Reshaping a minibinder against a Fokinia riboflavin pathway enzyme

The starting design is a 73-residue minibinder with three helices. It lays its second helix across the target, 3,4-dihydroxy-2-butanone 4-phosphate synthase from Fokinia, with the first helix alongside. All structures and outcomes here are computed, with no binding measurements behind them.

The target sequence: MKHDYHEVKEAVEALQNGLPILLYDAEKENECDVVVAAQAATAEIVNFMVTHCRGLVYVAISASIATKLSLKLQDVRGSNDFTAFTMSVDHIDSTTGISTMERAKTINALADPTSIAHSFKTPGHIFPIIARDGGLKTRKGHTESIVFLMQLANMHEAGAGCEVLDAKGFPLAGNDVFQFASEHKLICISVAQLLHIAMKR

The starting binder: MSEYRRRFLRAFRILIRLIDRLPPGSEDFNRFTYLVQAVYFLVRHNGARRDGYEYYYAQFRTLLRRLRRVLRS

This is the structural model for those sequences.
Amino acid sequence: MKHDYHEVKEAVEALQNGLPILLYDAEKENECDVVVAAQAATAEIVNFMVTHCRGLVYVAISASIATKLSLKLQDVRGSNDFTAFTMSVDHIDSTTGISTMERAKTINALADPTSIAHSFKTPGHIFPIIARDGGLKTRKGHTESIVFLMQLANMHEAGAGCEVLDAKGFPLAGNDVFQFASEHKLICISVAQLLHIAMKR
Amino acid sequence: MSEYRRRFLRAFRILIRLIDRLPPGSEDFNRFTYLVQAVYFLVRHNGARRDGYEYYYAQFRTLLRRLRRVLRS
Repeated sequence: MKHDYHEVKEAVEALQNGLPILLYDAEKENECDVVVAAQAATAEIVNFMVTHCRGLVYVAISASIATKLSLKLQDVRGSNDFTAFTMSVDHIDSTTGISTMERAKTINALADPTSIAHSFKTPGHIFPIIARDGGLKTRKGHTESIVFLMQLANMHEAGAGCEVLDAKGFPLAGNDVFQFASEHKLICISVAQLLHIAMKR
Repeated sequence: MSEYRRRFLRAFRILIRLIDRLPPGSEDFNRFTYLVQAVYFLVRHNGARRDGYEYYYAQFRTLLRRLRRVLRS
């Protein structure tokens, strides 16, 4: 099982080359997400997410990006382990906003340093999710992992993600994760590998 | 809470199966996938109180009616 994970260095290189990777949290949530740098997302990558992963397409963003774009956390009460999502967005120039092309544009705009709050309209078809300050040391989630990966890759701190579901609509898990990675030629890493690196720093 | 949660998850699975009957990548495939997943993601990751599951189940019932109409046309 450990032999099926790639090295984090390989994932960073794939992301820098505009390729998606597979990020698996076997220990906490037992779910995996396809991840790509938001600046590198294309209509083709969004189409892959929609047709092969079947989950919600979201964008993990740093708190800095959220502040710049005036994206506010929704009021969430209860568990401290909540996912910090904002209102969904579309790029202001979108028509319906639902096509893979228009969603890729929205995703790219979330990473674009020239974007301002008025670059987007709400509600839309892309959910920004804000990584906790302190990152993986504070919260061991896919959101924080994705932002950490962007930092390791020296890219804008926005990464598009999509949960991978099985045929019954449940999160893909176990050996099926590695089979999915092999089938689609995805570099596959774990949240545990990222935590190990984050804790050394 | 458990009754509406069970109905919600059953409706989710039916919706996923019905969406698979649409041409992959079509506008309807994309629209219904988004609508279903937006609700499912919010419920699964942020939880839902009892009233939340009743509300979200009603959303899925509406989506089931719409999707079945699209599949018949």

On the binder's first helix, Phe12 and Arg13 rest against target Gly169 and Phe170, and Asp20 forms a salt bridge with target Arg54. On the second, Phe29 covers target Val50 and Thr51, while Tyr34 nestles among target Leu56, Ile98, His125 and Phe127. Binder Gln37 lies along the target's Arg54 to Leu56 loop, binder Phe41 meets target Leu56 and Ile129, and binder Leu42 meets target Phe85. Binder Arg44 pairs with target Glu31 and Glu163.

Each round makes one or more replacements in the binder and compares the result with the baseline, the best design up to that point.

Suppose Asn30Leu were present. Would this become a poorer binder? Prediction: no, a better one. On the second helix, Asn30 only grazes target Val50, Ile98, Thr100 and Arg103, whereas leucine settles against Val50 and Thr100. A nonpolar side chain probably suits their methyl groups better than an amide does. Leu30 joins the baseline.

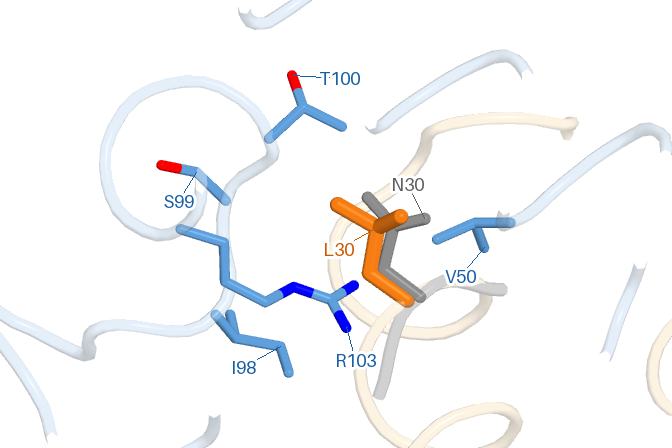
Asn30Leu near target Val50, Ile98 and Thr100, with the old side chain in gray, the new one in orange and target residues in blue. The close-ups each come from a single predicted structure, whose polar contacts are dashed; the text goes by what most predictions agree on, which may be fewer bonds.

Should the Phe29Met variant bind worse than the baseline? Prediction: yes, far worse. Phenylalanine covers target Val50 and Thr51, but with methionine the binder can no longer be placed confidently on the target. There are no reliable new contacts to compare, though a flexible chain may be a poor substitute for a broad, rigid ring. Phe29 stays.

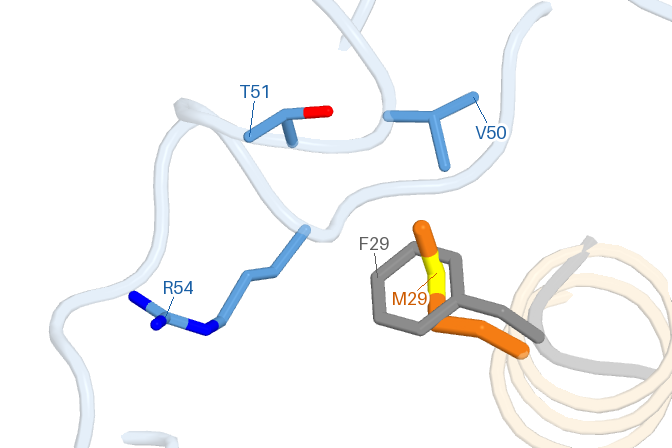
Phe29Met beside target Val50, Thr51 and Arg54.

What happens to binding if we go with Tyr56Glu? Prediction: it improves greatly. This position is on the binder's third helix, and neither side chain makes lasting contact with the target. The one new encounter puts binder Arg50 near target Arg77, a pairing of like charges that would normally be unfavorable, so the contacts do not explain the gain. Glu56 is carried forward.

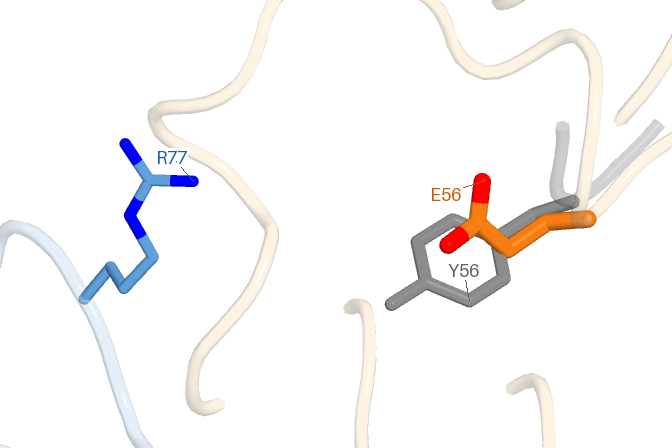
Tyr56Glu, shown with target Arg77.

Is Tyr40Arg a gain-of-affinity replacement? Prediction: no, it reduces affinity. Tyr40, on the second helix, just brushes target Gly169, while arginine forms a salt bridge with target Glu163. Meanwhile binder Phe41 gains target Ile129 but loses Tyr58 and Glu163, and binder Asn46 loses target Phe82. Those shifts may offset the attraction of the new charge pair. The baseline keeps Tyr40.

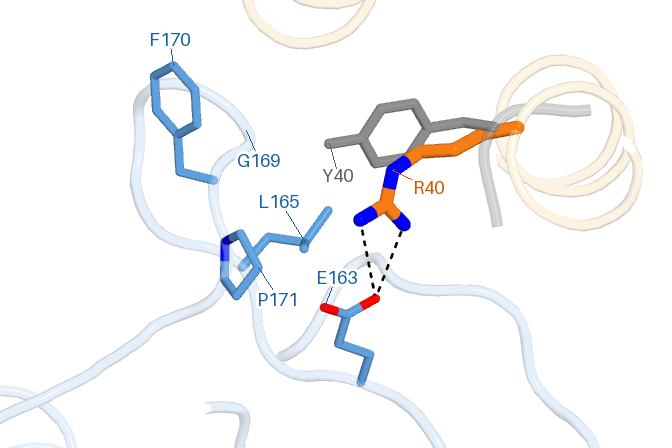
Tyr40Arg near target Glu163, Gly169 and Phe170.

Suppose we make Leu30Phe/Arg49Pro/Arg50Asn. Would the binder be poorer for it? Prediction: yes, much poorer. Phe30 touches the same target residues as leucine, Val50 and Thr100. Positions 49 and 50, in the loop after the second helix, end up with no persistent target contact, and the like-charge encounter with target Arg77 disappears. A bulkier ring or a proline-stiffened loop could be responsible, but the contacts show no cause and the three effects cannot be separated. None is kept.

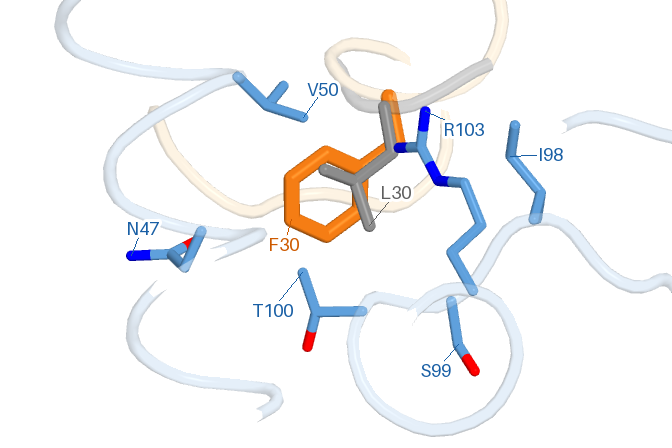
Leu30Phe among target Val50, Ile98, Thr100 and Arg103.

Would the Phe12Tyr/Ile16Met/Thr33His variant bind less well than the baseline? Prediction: no, it should bind better. Tyr12 keeps its hold on target Gly169, adds a hydrogen bond to that residue's backbone and reaches Phe170. Met16, like isoleucine before it, only skims the target near Arg54. Where Thr33 simply touches target Val50, histidine also lies against Arg54 and hydrogen bonds to the backbone of Arg54 and Gly55.

Elsewhere, binder Tyr40 gains target Phe170, binder Phe41 gains target Ile129, and binder His45 hydrogen bonds to target Glu163. Binder Gln37 loses its bond to the target Arg54 backbone, and binder Asn46 loses target Phe82. Rings that both pack and hydrogen bond plausibly suit these target loops, but no single replacement can take the credit. All three enter the baseline.

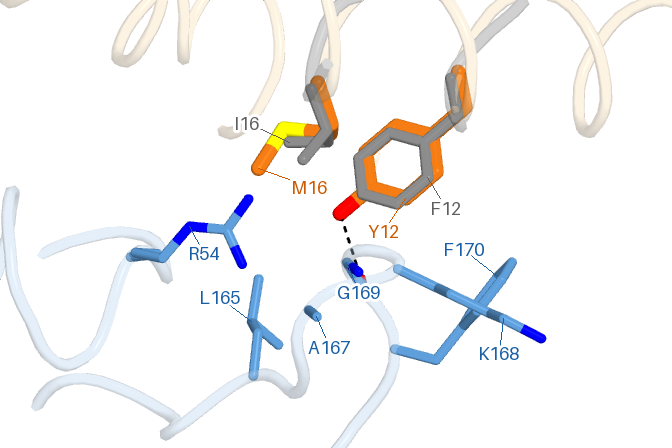
Phe12Tyr and Ile16Met near target Arg54, Leu165, Gly169 and Phe170.

How does binding respond to Tyr40Arg on this updated baseline? Prediction: it is roughly unchanged. Tyrosine now rests on target Phe170, and arginine exchanges that for a salt bridge with Glu163 and contact with Leu165. This time the packing of binder Phe41 is undisturbed, which may be why the earlier penalty is absent. With nothing gained, Tyr40 remains.

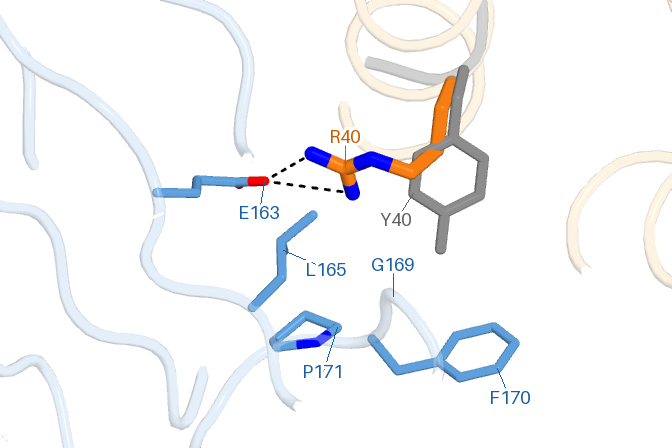
Tyr40Arg beside target Glu163, Leu165 and Phe170.

Does Arg44Pro raise affinity? Prediction: no, it lowers it sharply. Arginine bridges Glu31 and Glu163 on the target's strands, and proline holds on to nothing. Other contacts reshuffle, with binder Tyr34 losing target Leu56 and binder Phe41 losing target Tyr58 and Phe85. Proline also lacks the backbone NH that a helix uses for hydrogen bonding, so it probably distorts the main binding helix as well as removing the charge. It is discarded.

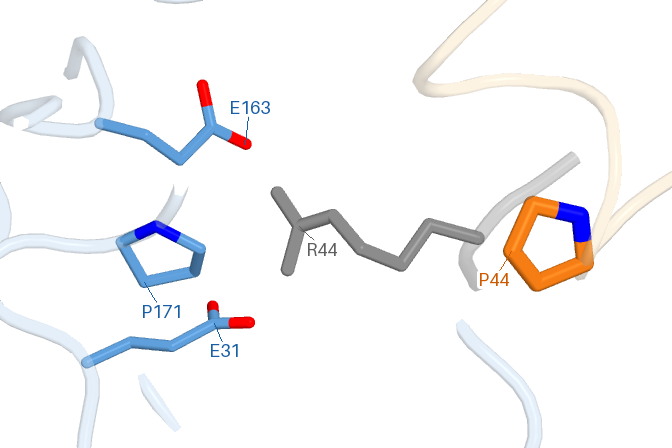
Arg44Pro facing target Glu31, Glu163 and Pro171.

Suppose the binder carried Tyr40Arg/Ala48Arg/Arg66Asp. Would it be weaker? Prediction: no, about as good as before. Arg40 again trades target Phe170 for a salt bridge with Glu163. Loop position 48 and third-helix position 66 have no lasting target contact before or after. Binder Phe41 moves from target Tyr58 and Glu163 to Phe127, which binder Tyr34 loses, and binder His45 gains target Phe85. Since Phe41 shifts here without a net penalty, its movement alone is an incomplete explanation for the first Tyr40Arg result. The baseline stands.

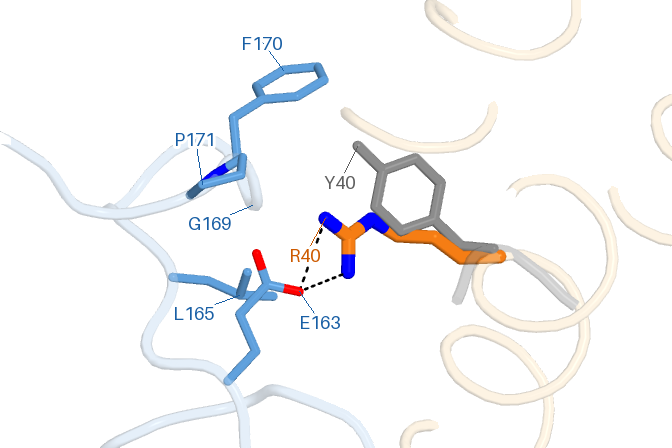
Tyr40Arg with target Glu163, Phe170 and Pro171.

Should we expect the Arg44Leu variant to bind worse than the baseline? Prediction: yes, worse. The salt bridges to target Glu31 and Glu163 give way to glancing contact with those residues and Pro171, though binder Asn46 regains target Phe82. Leucine is comfortable in a helix, so the loss most likely reflects an uncharged group facing an acidic patch. Arg44 is retained.

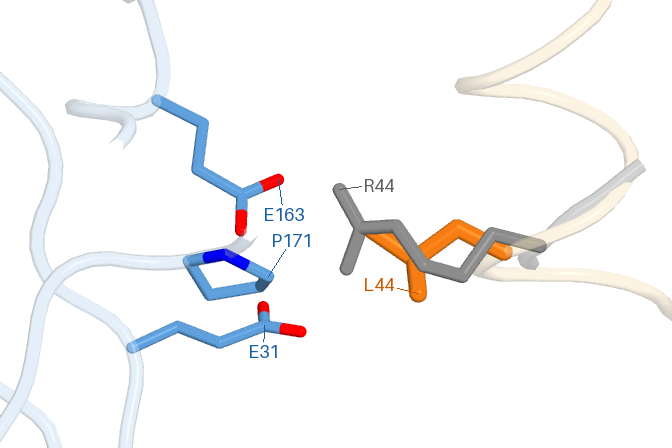
Arg44Leu next to target Glu31, Glu163 and Pro171.

What would Ala38Arg do to binding? Prediction: little or nothing. Alanine, midway along the second helix, hardly reaches target Leu56 and Phe127, while the longer arginine lies against Phe127. Any benefit from that contact may be cancelled by bringing a charge to a nonpolar surface. Ala38 stays.

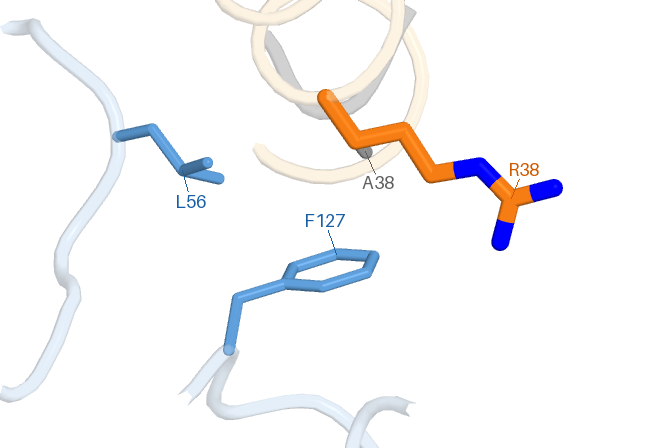
Ala38Arg beside target Leu56 and Phe127.

Is Gln37Val an affinity-boosting replacement? Prediction: no, affinity is essentially unchanged. Both side chains sit against target Gly55 and Leu56. Binder Phe41 shifts from target Tyr58, Phe85 and Ile129 toward Gly55 and Leu165, and binder His45 picks up target Phe85. Glutamine has already lost its backbone hydrogen bond in this baseline, so valine can apparently do the remaining job. It is not adopted.

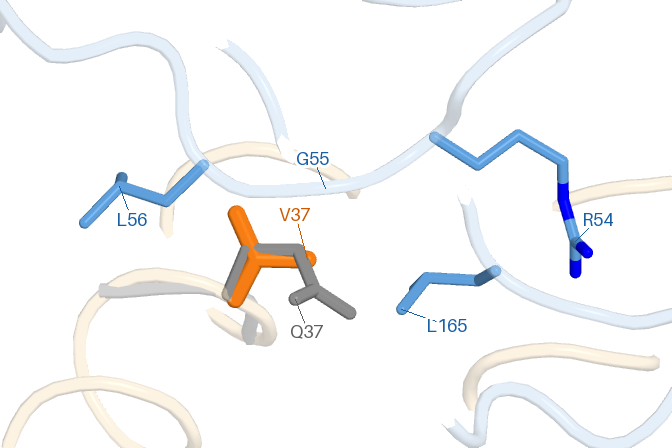
Gln37Val against target Arg54, Gly55, Leu56 and Leu165.

Suppose Pro23Glu were introduced. Would binding suffer? Prediction: no, it stays about level. The position is in the loop joining the binder's first two helices, where neither residue engages the target, so the new charge presumably faces water. Pro23 is left in place.

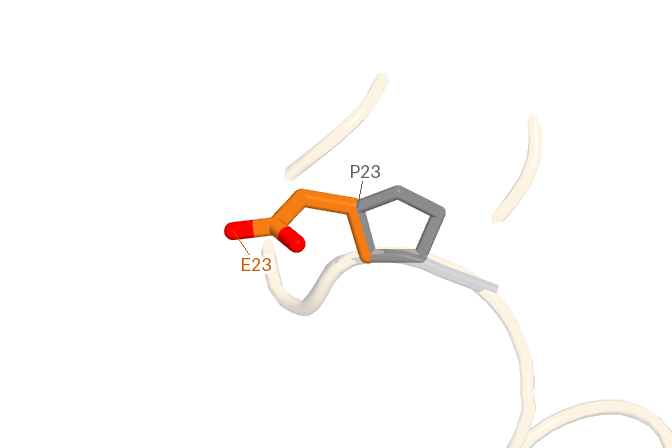
Pro23Glu, with no target residue close enough to be drawn.

Is the Tyr34Asn variant likely to bind worse than the baseline? Prediction: no, about the same. Tyrosine contacts target Leu56, Ile98, His125 and Phe127 and hydrogen bonds to the Gly124 backbone. The smaller asparagine keeps Ile98 and His125 and bonds to the His125 backbone instead. Binder Leu30 gains target Ile98 and the binder's Gly47 backbone bonds to target Arg77, while binder Asn46 loses target Phe85. The new contacts may compensate for the missing ring. Tyr34 stays.

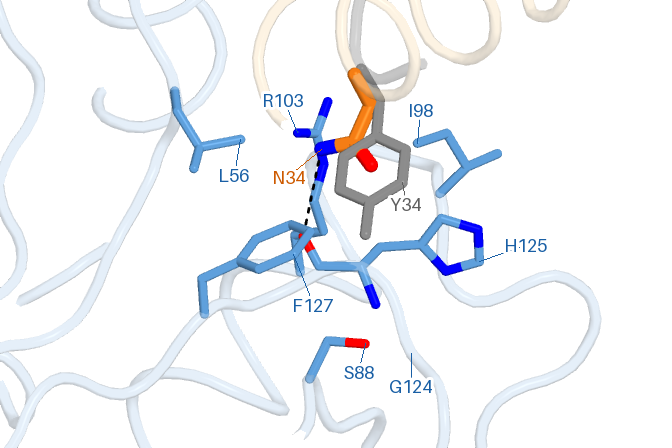
Tyr34Asn among target Leu56, Ile98, Gly124, His125 and Phe127.

What happens to binding with Arg44Lys? Prediction: it barely moves. Lysine preserves the salt bridges to target Glu31 and Glu163, although binder Phe41 and His45 lose touch with Glu163 and binder Met16 settles on target Arg54. Set beside proline and leucine, this suggests that a long, positively charged side chain is what matters here. The baseline keeps arginine.

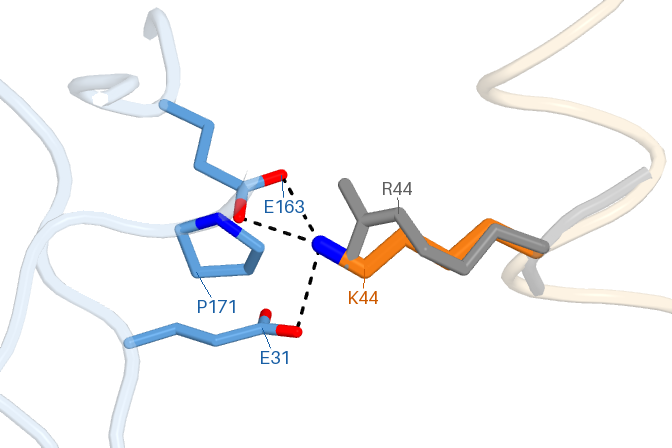
Arg44Lys opposite target Glu31, Glu163 and Pro171.

Does Arg13Met bring a gain in affinity? Prediction: no, affinity holds steady. Both residues reach from the first helix to lie against target Phe170. That contact seems to need only a long side chain, with the charge optional. Arg13 remains.

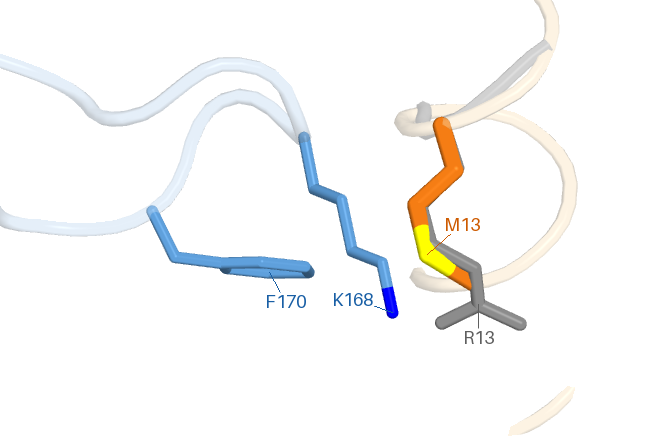
Arg13Met near target Lys168 and Phe170.

Suppose we use Phe29Trp. Would that make a poorer binder? Prediction: no, a comparable one. Tryptophan covers target Val50 and Thr51 as phenylalanine does, although binder Leu30 loses target Thr100 and binder His33 loses its bond to the target Gly55 backbone. Given the methionine result, an aromatic ring appears to be the useful feature, with nothing extra earned by enlarging it. Phe29 is kept.

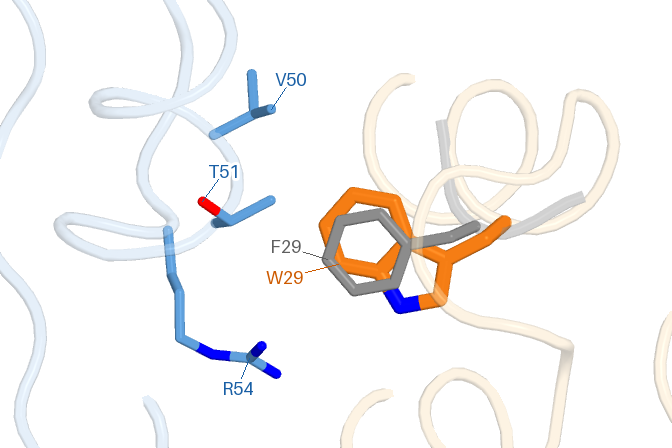
Phe29Trp over target Val50, Thr51 and Arg54.

Should the Leu42Arg variant bind more weakly than the baseline? Prediction: no, about equally well. Leucine, late in the second helix, touches target Phe85 and Phe127, and arginine keeps only Phe85. Its hydrocarbon stem can probably stand in for enough of the leucine while the charged tip stays wet. The baseline is unchanged.

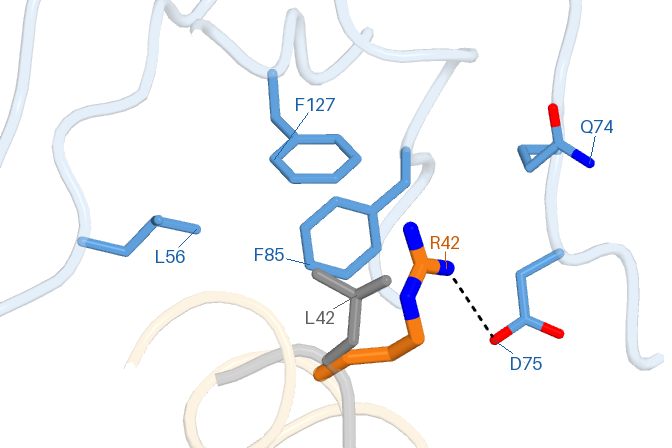
Leu42Arg near target Gln74, Asp75, Phe85 and Phe127.

The best design overall carries Phe12Tyr/Ile16Met/Asn30Leu/Thr33His/Tyr56Glu. It has a confidently modelled interface and is predicted to bind far better than the starting design.

Its sequence: MSEYRRRFLRAYRILMRLIDRLPPGSEDFLRFHYLVQAVYFLVRHNGARRDGYEYEYAQFRTLLRRLRRVLRS

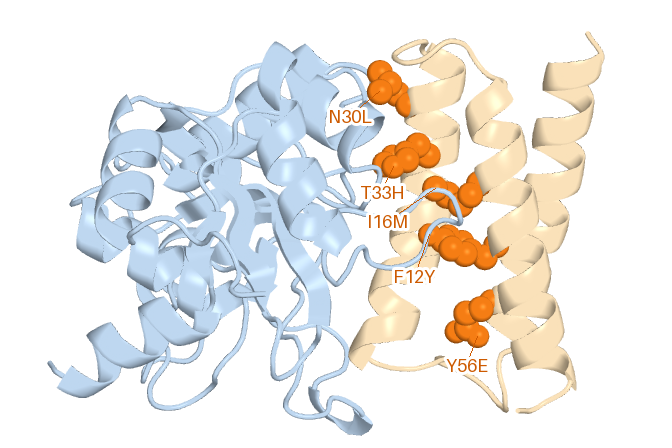
The whole final complex, with the target in pale blue, the binder in pale orange and the side chains that differ from the start as orange spheres.

For this target, the predictions favor a binder anchored toward both ends of its second helix. At one end they favor an aromatic ring at position 29 over target Val50 and Thr51, with leucine at 30 against target Val50 and Thr100. At the other they favor arginine or lysine at 44, facing target Glu31 and Glu163. Between them, binder Phe41 lies against target Leu56, Tyr58, Phe85 and Ile129, though it is never replaced, and neither is binder Asp20, the partner of target Arg54.

Tyr12 and His33, which hydrogen bond to the backbone of target loops, are favored as part of a set with Met16. Glutamate at binder position 56 is strongly favored for reasons the contacts leave open. Positions 13, 23, 34, 37, 38 and 42 each tolerate the one alternative tried, without a predicted gain.

The predictions argue against methionine at 29, proline or leucine at 44, and the Leu30Phe/Arg49Pro/Arg50Asn combination. They also give no reason to add another positive charge at 40, where arginine reaches target Glu163 but at best breaks even.